Student: The target is a universal stress protein from Paracoccaceae: VVRGVKVPVLVAARAFAPITKVLLAFDGGASSQRALERIAQSPIMSALEVTVVTVGDSPAVEARLEAAQAHLQTLGVAAKTVLVAGQPETALGKLVEEQGFDLLVMGAYGHSRIRSMIIGSTTTEMIRSCKVPVLLVR

The starting binder is a nanobody: QVKLEESGGGLVQAGGSLRLSCAASGSTFSIEAMGWFRQAPGKEREFVADISLKKPHTYYADSVKGRFTIYRDNYKNTVYLQMNSLKPEDTAVYYCNAVLRGSPYDYWGQGTQVTVSS

Here is the predicted structure of the unmutated complex.
């Protein structure tokens, strides 16, 4: 089932700000994978400037980011990538502010949630603290 | 597709050692990295260690540095986690993880229980 938060839903929350730069936070978890697919399937979002970010500095983290970019390429989306270190909540917030992203897209659940619908701690903090709309994909 | 099978878990006294194994089968040529996560009851799954299968690169969570060593067997598509100086806090189900070139999907094993008694 297509999970239901669409780009217009977050854009229409309280603001008429244009969205041109989209940041996708990708941790390899199932909900972030669905977020990646959602961007690729949307004619509107896939035409925007898409950047995929992964927070971390391990071999697997680097491999996931490269795999996500390659996958988007096969779907016709040429995304930029960013790998950042540090605490996910702080790093993502800083990146959004410093590089002027207009929308943050992320999975609702953490990487560790293979069979659980429990909202991830990074997702919870970004909902509270992020200065731009957040599109959550379940 | 890739299947991952963990083994080597068990019950061990604090201060003891265990070695976990993760054997990969299927389309293993495309695996770029393998690693270990663990999940204690009531907690989120947390990163332990990983290793690149293409470069000489390993990485460890701070909580296990100096006690755990990840390494691989080039001939068997198998990754090992040597766990020394085990503590009760290391008690968890340990999951093997693999990242494949060109796939946004991680692959996971079924998990193996490690229990460290005081």

How does it sit?

Tutor: All structures and binding outcomes here are computed predictions, not measurements. Numbering is sequential along each chain, with no antibody scheme. CDR1 and CDR2 meet target D57 through A60, CDR3 reaches target Q33, R64 and H71, and the framework touches target H111 through I114. Each variant is compared with the working design, the best so far.

Student: Binder A33 rests against target P59 and A60. Is binding gained or reduced with A to S at position 33?

Tutor: Reduced, in the prediction, and no reliable pose emerges. A hydroxyl probably suits this small nonpolar contact less than a methyl does.

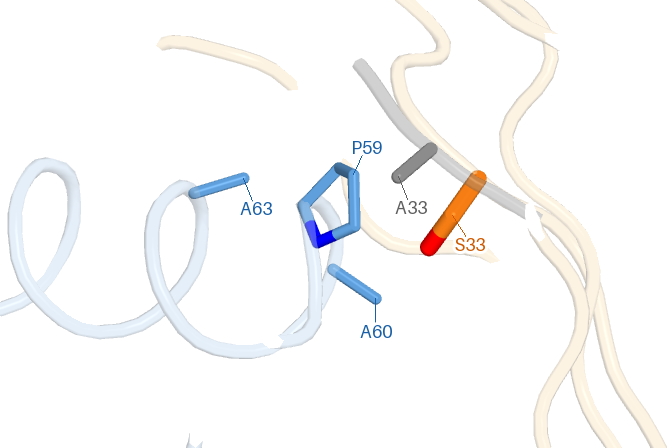
A to S at position 33 near target P59, A60 and A63, with the old side chain gray, the new orange and target residues blue. Only one of the repeated predictions is pictured each time, with dashes for its possible hydrogen bonds; the text follows the consensus of the predictions, so the two can differ.

Student: Binder D50 hydrogen-bonds to target S58 and A60, binder Y105 touches target Q33, and binder D106 salt-bridges target R64. Should D to E at position 50, Y to F at 105 and D to S at 106 be avoided?

Tutor: Together, yes: predicted binding drops. The pose is uncertain, but lengthening one acid and removing another may disrupt their polar contacts.

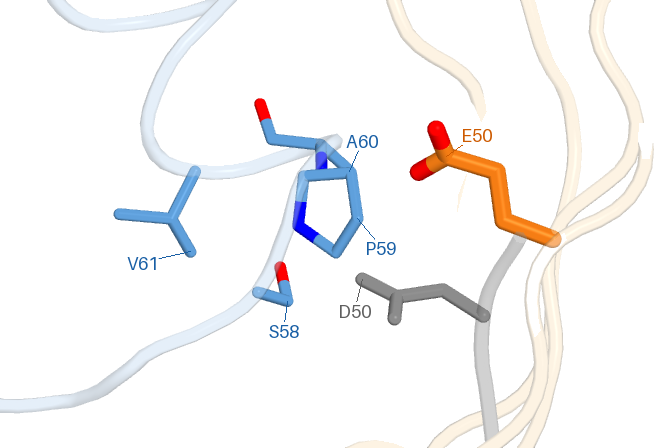
D to E at position 50, with target S58 through V61.

Student: Binder Y59 hydrogen-bonds to target D57, and binder N97 to target R64. Could Y to V at position 59 with N to D at 97 boost affinity?

Tutor: No, it is expected to reduce binding. No dependable pose shows why, though valine lacks tyrosine's reach and hydroxyl.

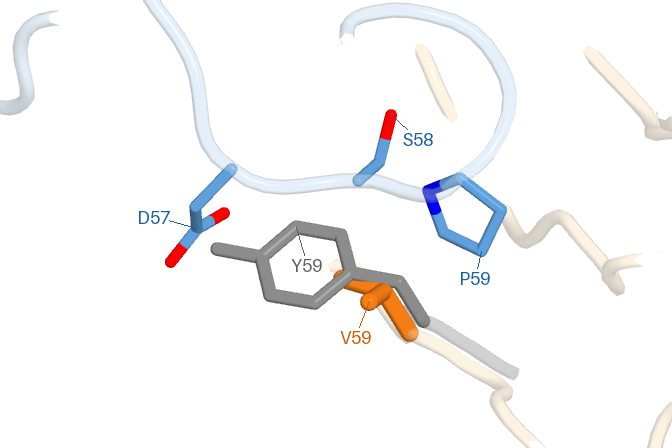
Y to V at position 59, with target D57, S58 and P59.

Student: Binder Y59 meets target D57 and S58, binder P104 meets target Q33 and H71, and binder Y105 shares that glutamine. How do Y to L at position 59, P to L at 104 and Y to F at 105 change binding?

Tutor: They erode predicted binding. With three substitutions and no trustworthy pose, the cause stays open.

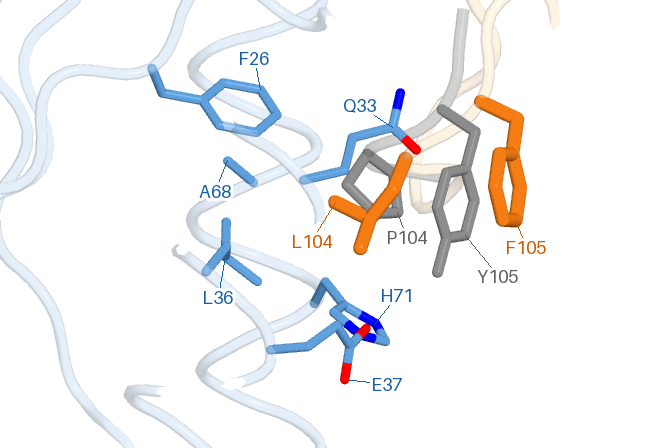
P to L at position 104 and Y to F at 105, near target Q33, L36 and H71.

Student: Binder T58 grazes target P59, while binder D106 bonds with target R64 and H111. Would T to I at position 58 with D to S at 106 tighten or loosen the grip?

Tutor: Loosen it, as modelled, leaving the placement unclear. Losing the charge that pairs with target R64 is a plausible cause.

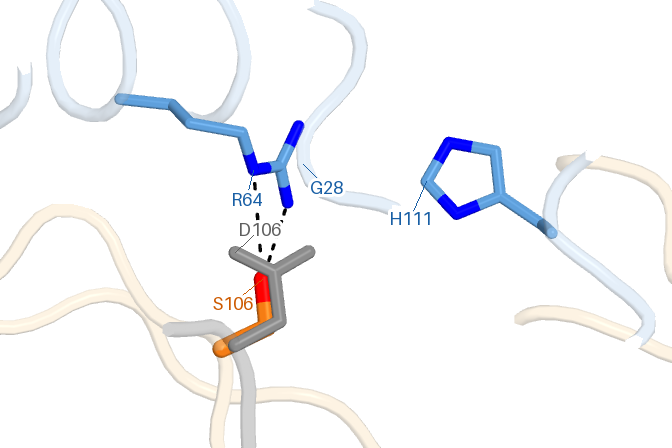
D to S at position 106, with target G28, R64 and H111.

Student: Binder H57 leans on target P59. Binder P104 touches target H71, and its backbone bonds to target Q33. Would you keep or drop H to R at position 57 with P to L at 104?

Tutor: Keep it; predicted binding improves, making this the working design. Binder R57 retains target P59 and adds a salt bridge to target E62. Binder L104 keeps proline's contacts and reaches target F26, L36 and A68, a hydrophobic patch suited to leucine. Either gain could be responsible, although binder Y59 loses its hydrogen bond to target D57.

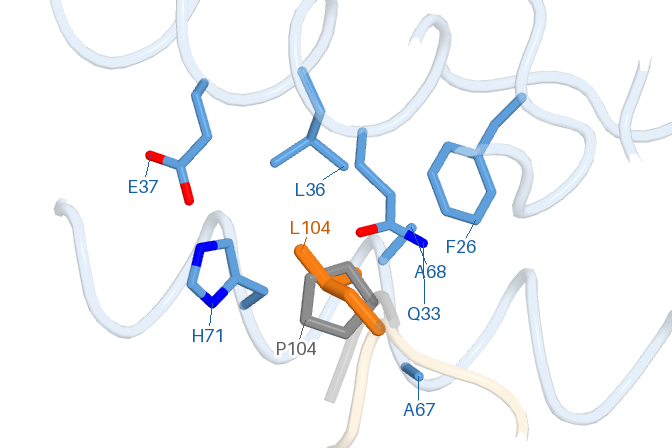
P to L at position 104, among target F26, Q33, L36, A68 and H71.

Student: Binder Y59 lies against target D57 and S58, and binder Y105 against target Q33. Is binding gained or reduced with Y to I at position 59 and Y to V at 105?

Tutor: Reduced, by prediction. Binder I59 shifts to target S58 and P59, and binder V105 hardly reaches target Q33. The shorter side chains probably cover less surface.

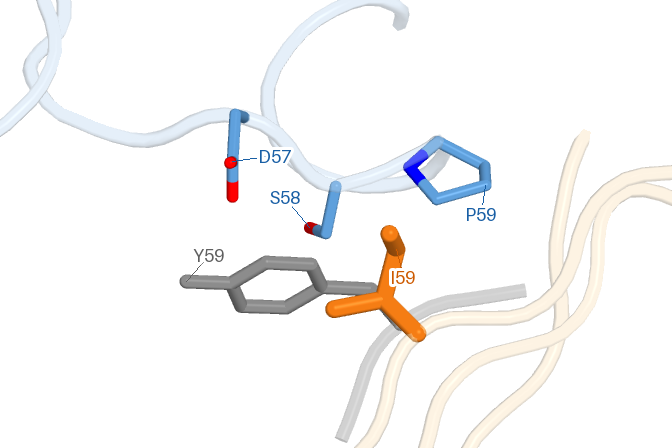
Y to I at position 59, with target D57, S58 and P59.

Student: Binder T58 still brushes target P59, and binder D106 pairs with target R64. Should T to F at position 58 with D to R at 106 be avoided?

Tutor: Yes, computed binding drops, with no settled pose. Arginine likely turns an attraction to target R64 into repulsion.

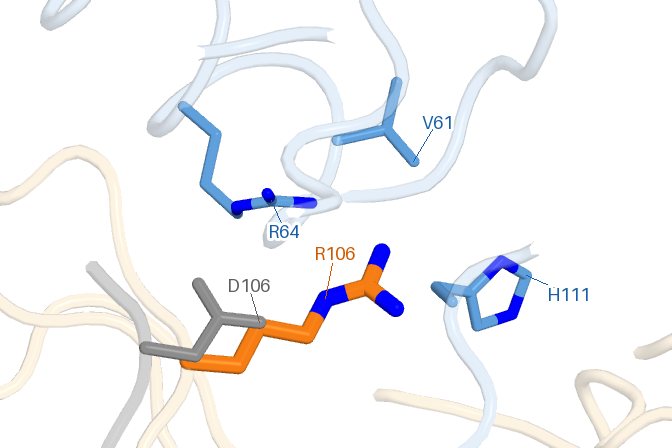
D to R at position 106, with target V61, R64 and H111.

Student: Binder D50 hydrogen-bonds to target S58 and the backbone of target A60. Could D to F at position 50 boost affinity?

Tutor: No, predicted binding falls sharply, and no convincing pose remains. Phenylalanine cannot make those bonds, and its ring probably crowds the start of the target helix.

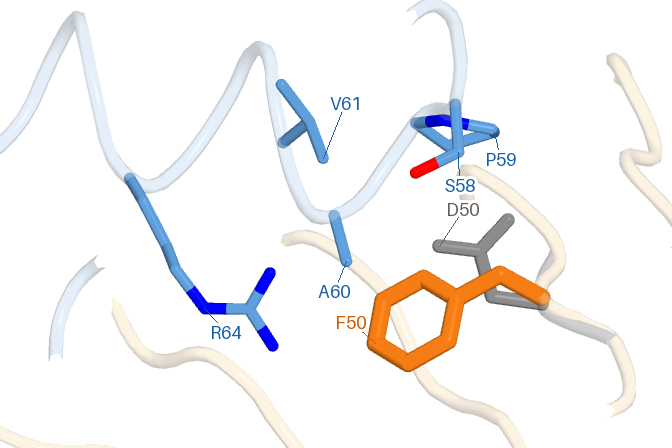
D to F at position 50, laid onto the earlier design's pose near target S58 through V61.

Student: Binder Y59 contacts target D57 and S58, and binder V99 nestles against target A60, A63 and R64. Briefly, how do Y to V at position 59 and V to T at 99 change binding?

Tutor: They erode it, in the prediction. The pose is unresolved, but the lost ring or a hydroxyl in a largely nonpolar contact could explain it.

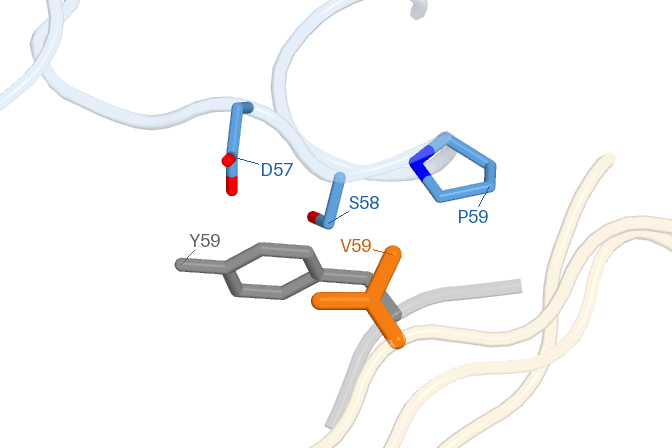
Y to V at position 59, beside target D57, S58 and P59.

Student: Binder T58 skims target P59, and binder R101 has no consistent partner. Would T to D at position 58 with R to K at 101 tighten or loosen the grip?

Tutor: Tighten it, as computed, so both join the working design. Neither residue gains a partner, so the contacts don't explain this.

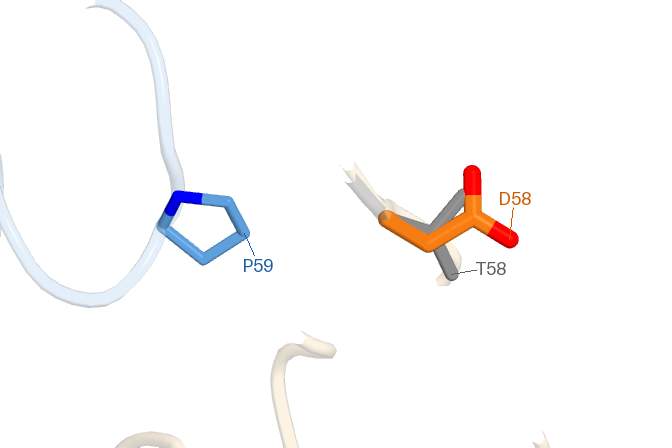
T to D at position 58, with target P59.

Student: Binder L53 makes no lasting contact, binder G102 grazes target A67, and binder Y105 rests on target Q33. Would you keep or drop L to M at position 53, G to Y at 102 and Y to N at 105?

Tutor: Keep them; modelled binding improves, and all three carry forward. Binder Y102 lies against target A70, binder N105 hydrogen-bonds to target Q33, and binder M53 stays unengaged. The added packing and the pairing of amides may both help, but neither is isolated.

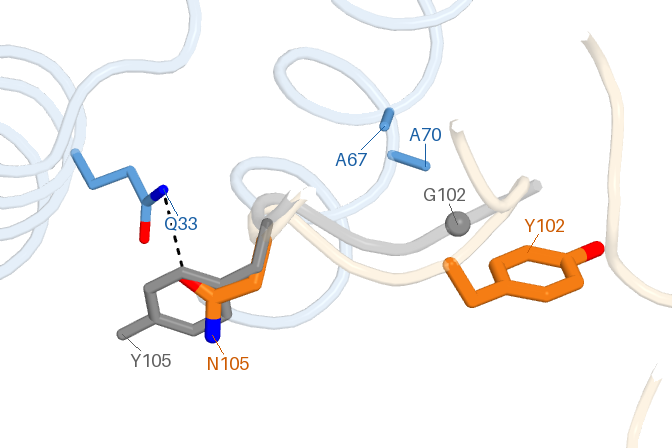
Y to N at position 105 and G to Y at 102, with target Q33, A67 and A70.

Student: Binder A33 and V99 together cover target P59, A60 and A63, and binder N97 bonds to target R64. Is binding gained or reduced with A to M at position 33, N to E at 97 and V to W at 99?

Tutor: Greatly reduced, by prediction, with no credible pose. All three side chains grow, probably overfilling a close fit against the helix.

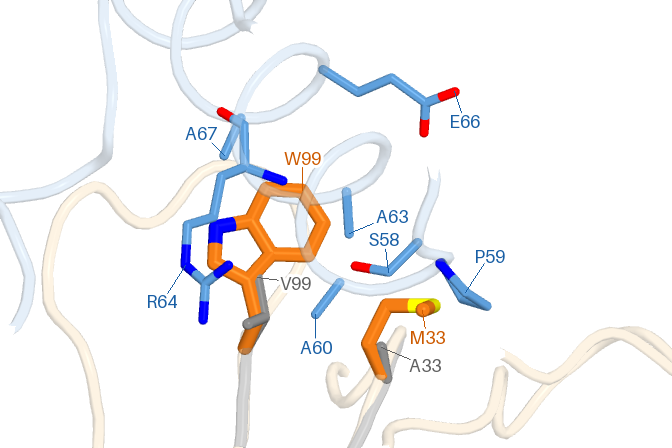
V to W at position 99 and A to M at 33, laid onto the earlier design's pose near target P59, A60, A63 and R64.

Student: Binder D58 brushes target P59, and binder L104 fills the patch around target L36 and A68. Should D to S at position 58 with L to W at 104 be avoided?

Tutor: Yes, expected binding drops. Binder S58 remains marginal. Tryptophan touches the same patch, but binder positions 104 and 105 both lose their hydrogen bonds to target Q33, suggesting its bulk displaces the loop.

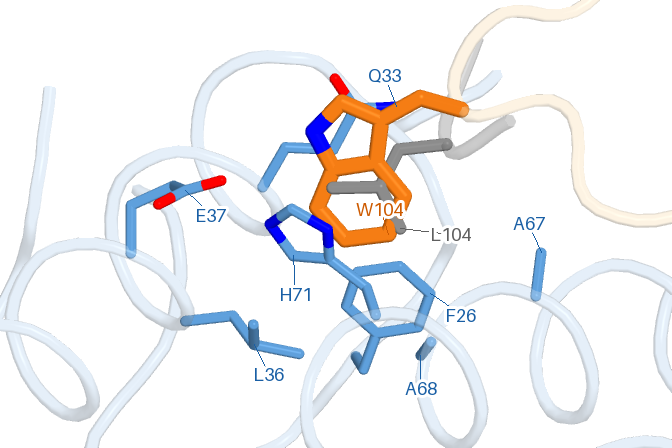
L to W at position 104, among target F26, Q33, L36, A68 and H71.

Student: With binder Y59 against target D57 and S58, and binder L104 in that patch, could Y to F at position 59 plus L to F at 104 boost affinity?

Tutor: No, it is predicted to reduce binding. Binder F59 keeps its neighbours, but binder F104 loses target A68 and the backbone bond to target Q33. A flat ring may fit less well than leucine.

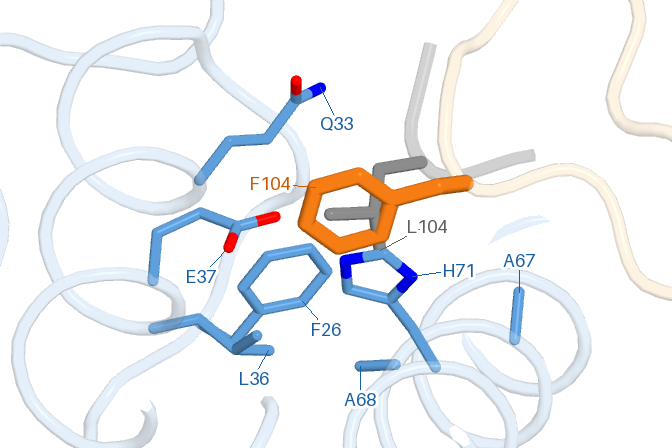
L to F at position 104, among target F26, Q33, L36, A68 and H71.

Student: Binder D58 just reaches target P59, and binder Y59 covers target D57 and S58. Would D to Y at position 58 with Y to H at 59 tighten or loosen the grip?

Tutor: Neither; predicted binding stays about level, and the working design stands. Binder Y58 remains peripheral, while binder H59 still touches target S58 and swaps packing for a hydrogen bond at target D57, perhaps an even trade.

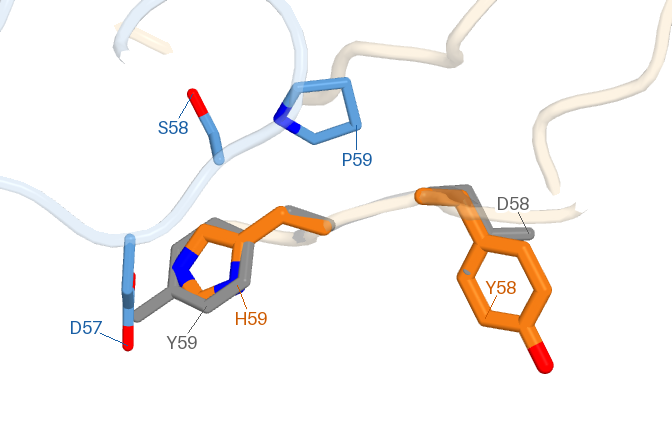
Y to H at position 59 and D to Y at 58, with target D57, S58 and P59.

Student: Binder E32 sits near target E66. Would you keep or drop E to Q at position 32?

Tutor: Keep it; predicted binding improves. Binder Q32 only grazes target A63, so the benefit probably comes from removing repulsion between two acids.

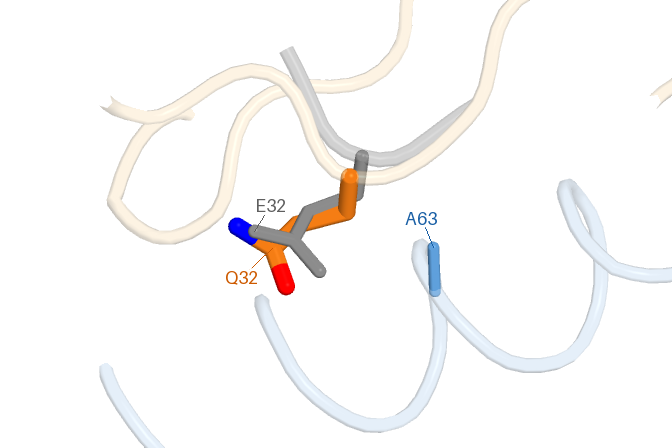
E to Q at position 32, with target A63.

Student: Which design is best overall?

Tutor: That last variant: QVKLEESGGGLVQAGGSLRLSCAASGSTFSIQAMGWFRQAPGKEREFVADISMKKPRDYYADSVKGRFTIYRDNYKNTVYLQMNSLKPEDTAVYYCNAVLKYSLNDYWGQGTQVTVSS

It carries Q32, M53, R57, D58, K101, Y102, L104 and N105. It is predicted to bind far better than the start, with moderate confidence in the interface.

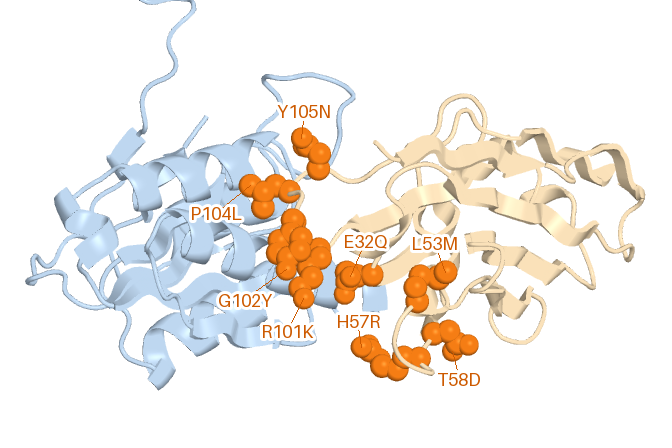
The final complex, with the target pale blue, the binder pale orange and substituted side chains as orange spheres.

Student: What does this target want from a binder?

Tutor: The predictions favor compact nonpolar side chains at binder 33 and 99 against target A60, aspartate at binder 50 bonding to target S58 and A60, and binder N97 and D106 facing target R64. They favor leucine at binder 104 in the hydrophobic patch, flanked by Y102 and N105, though each arrived with other substitutions. The target's acidic E62 and E66 appear to suit positive or neutral neighbours: binder K55 and R57 salt-bridge the first, and binder Q32 removes an acid near the second.

They disfavor serine at binder 33 and especially phenylalanine at 50. Less certainly, since these come from combined substitutions, they argue against bulk at binder 33 and 99, aromatic rings at 104, aliphatic replacements for Y59, and losing the acid at 106.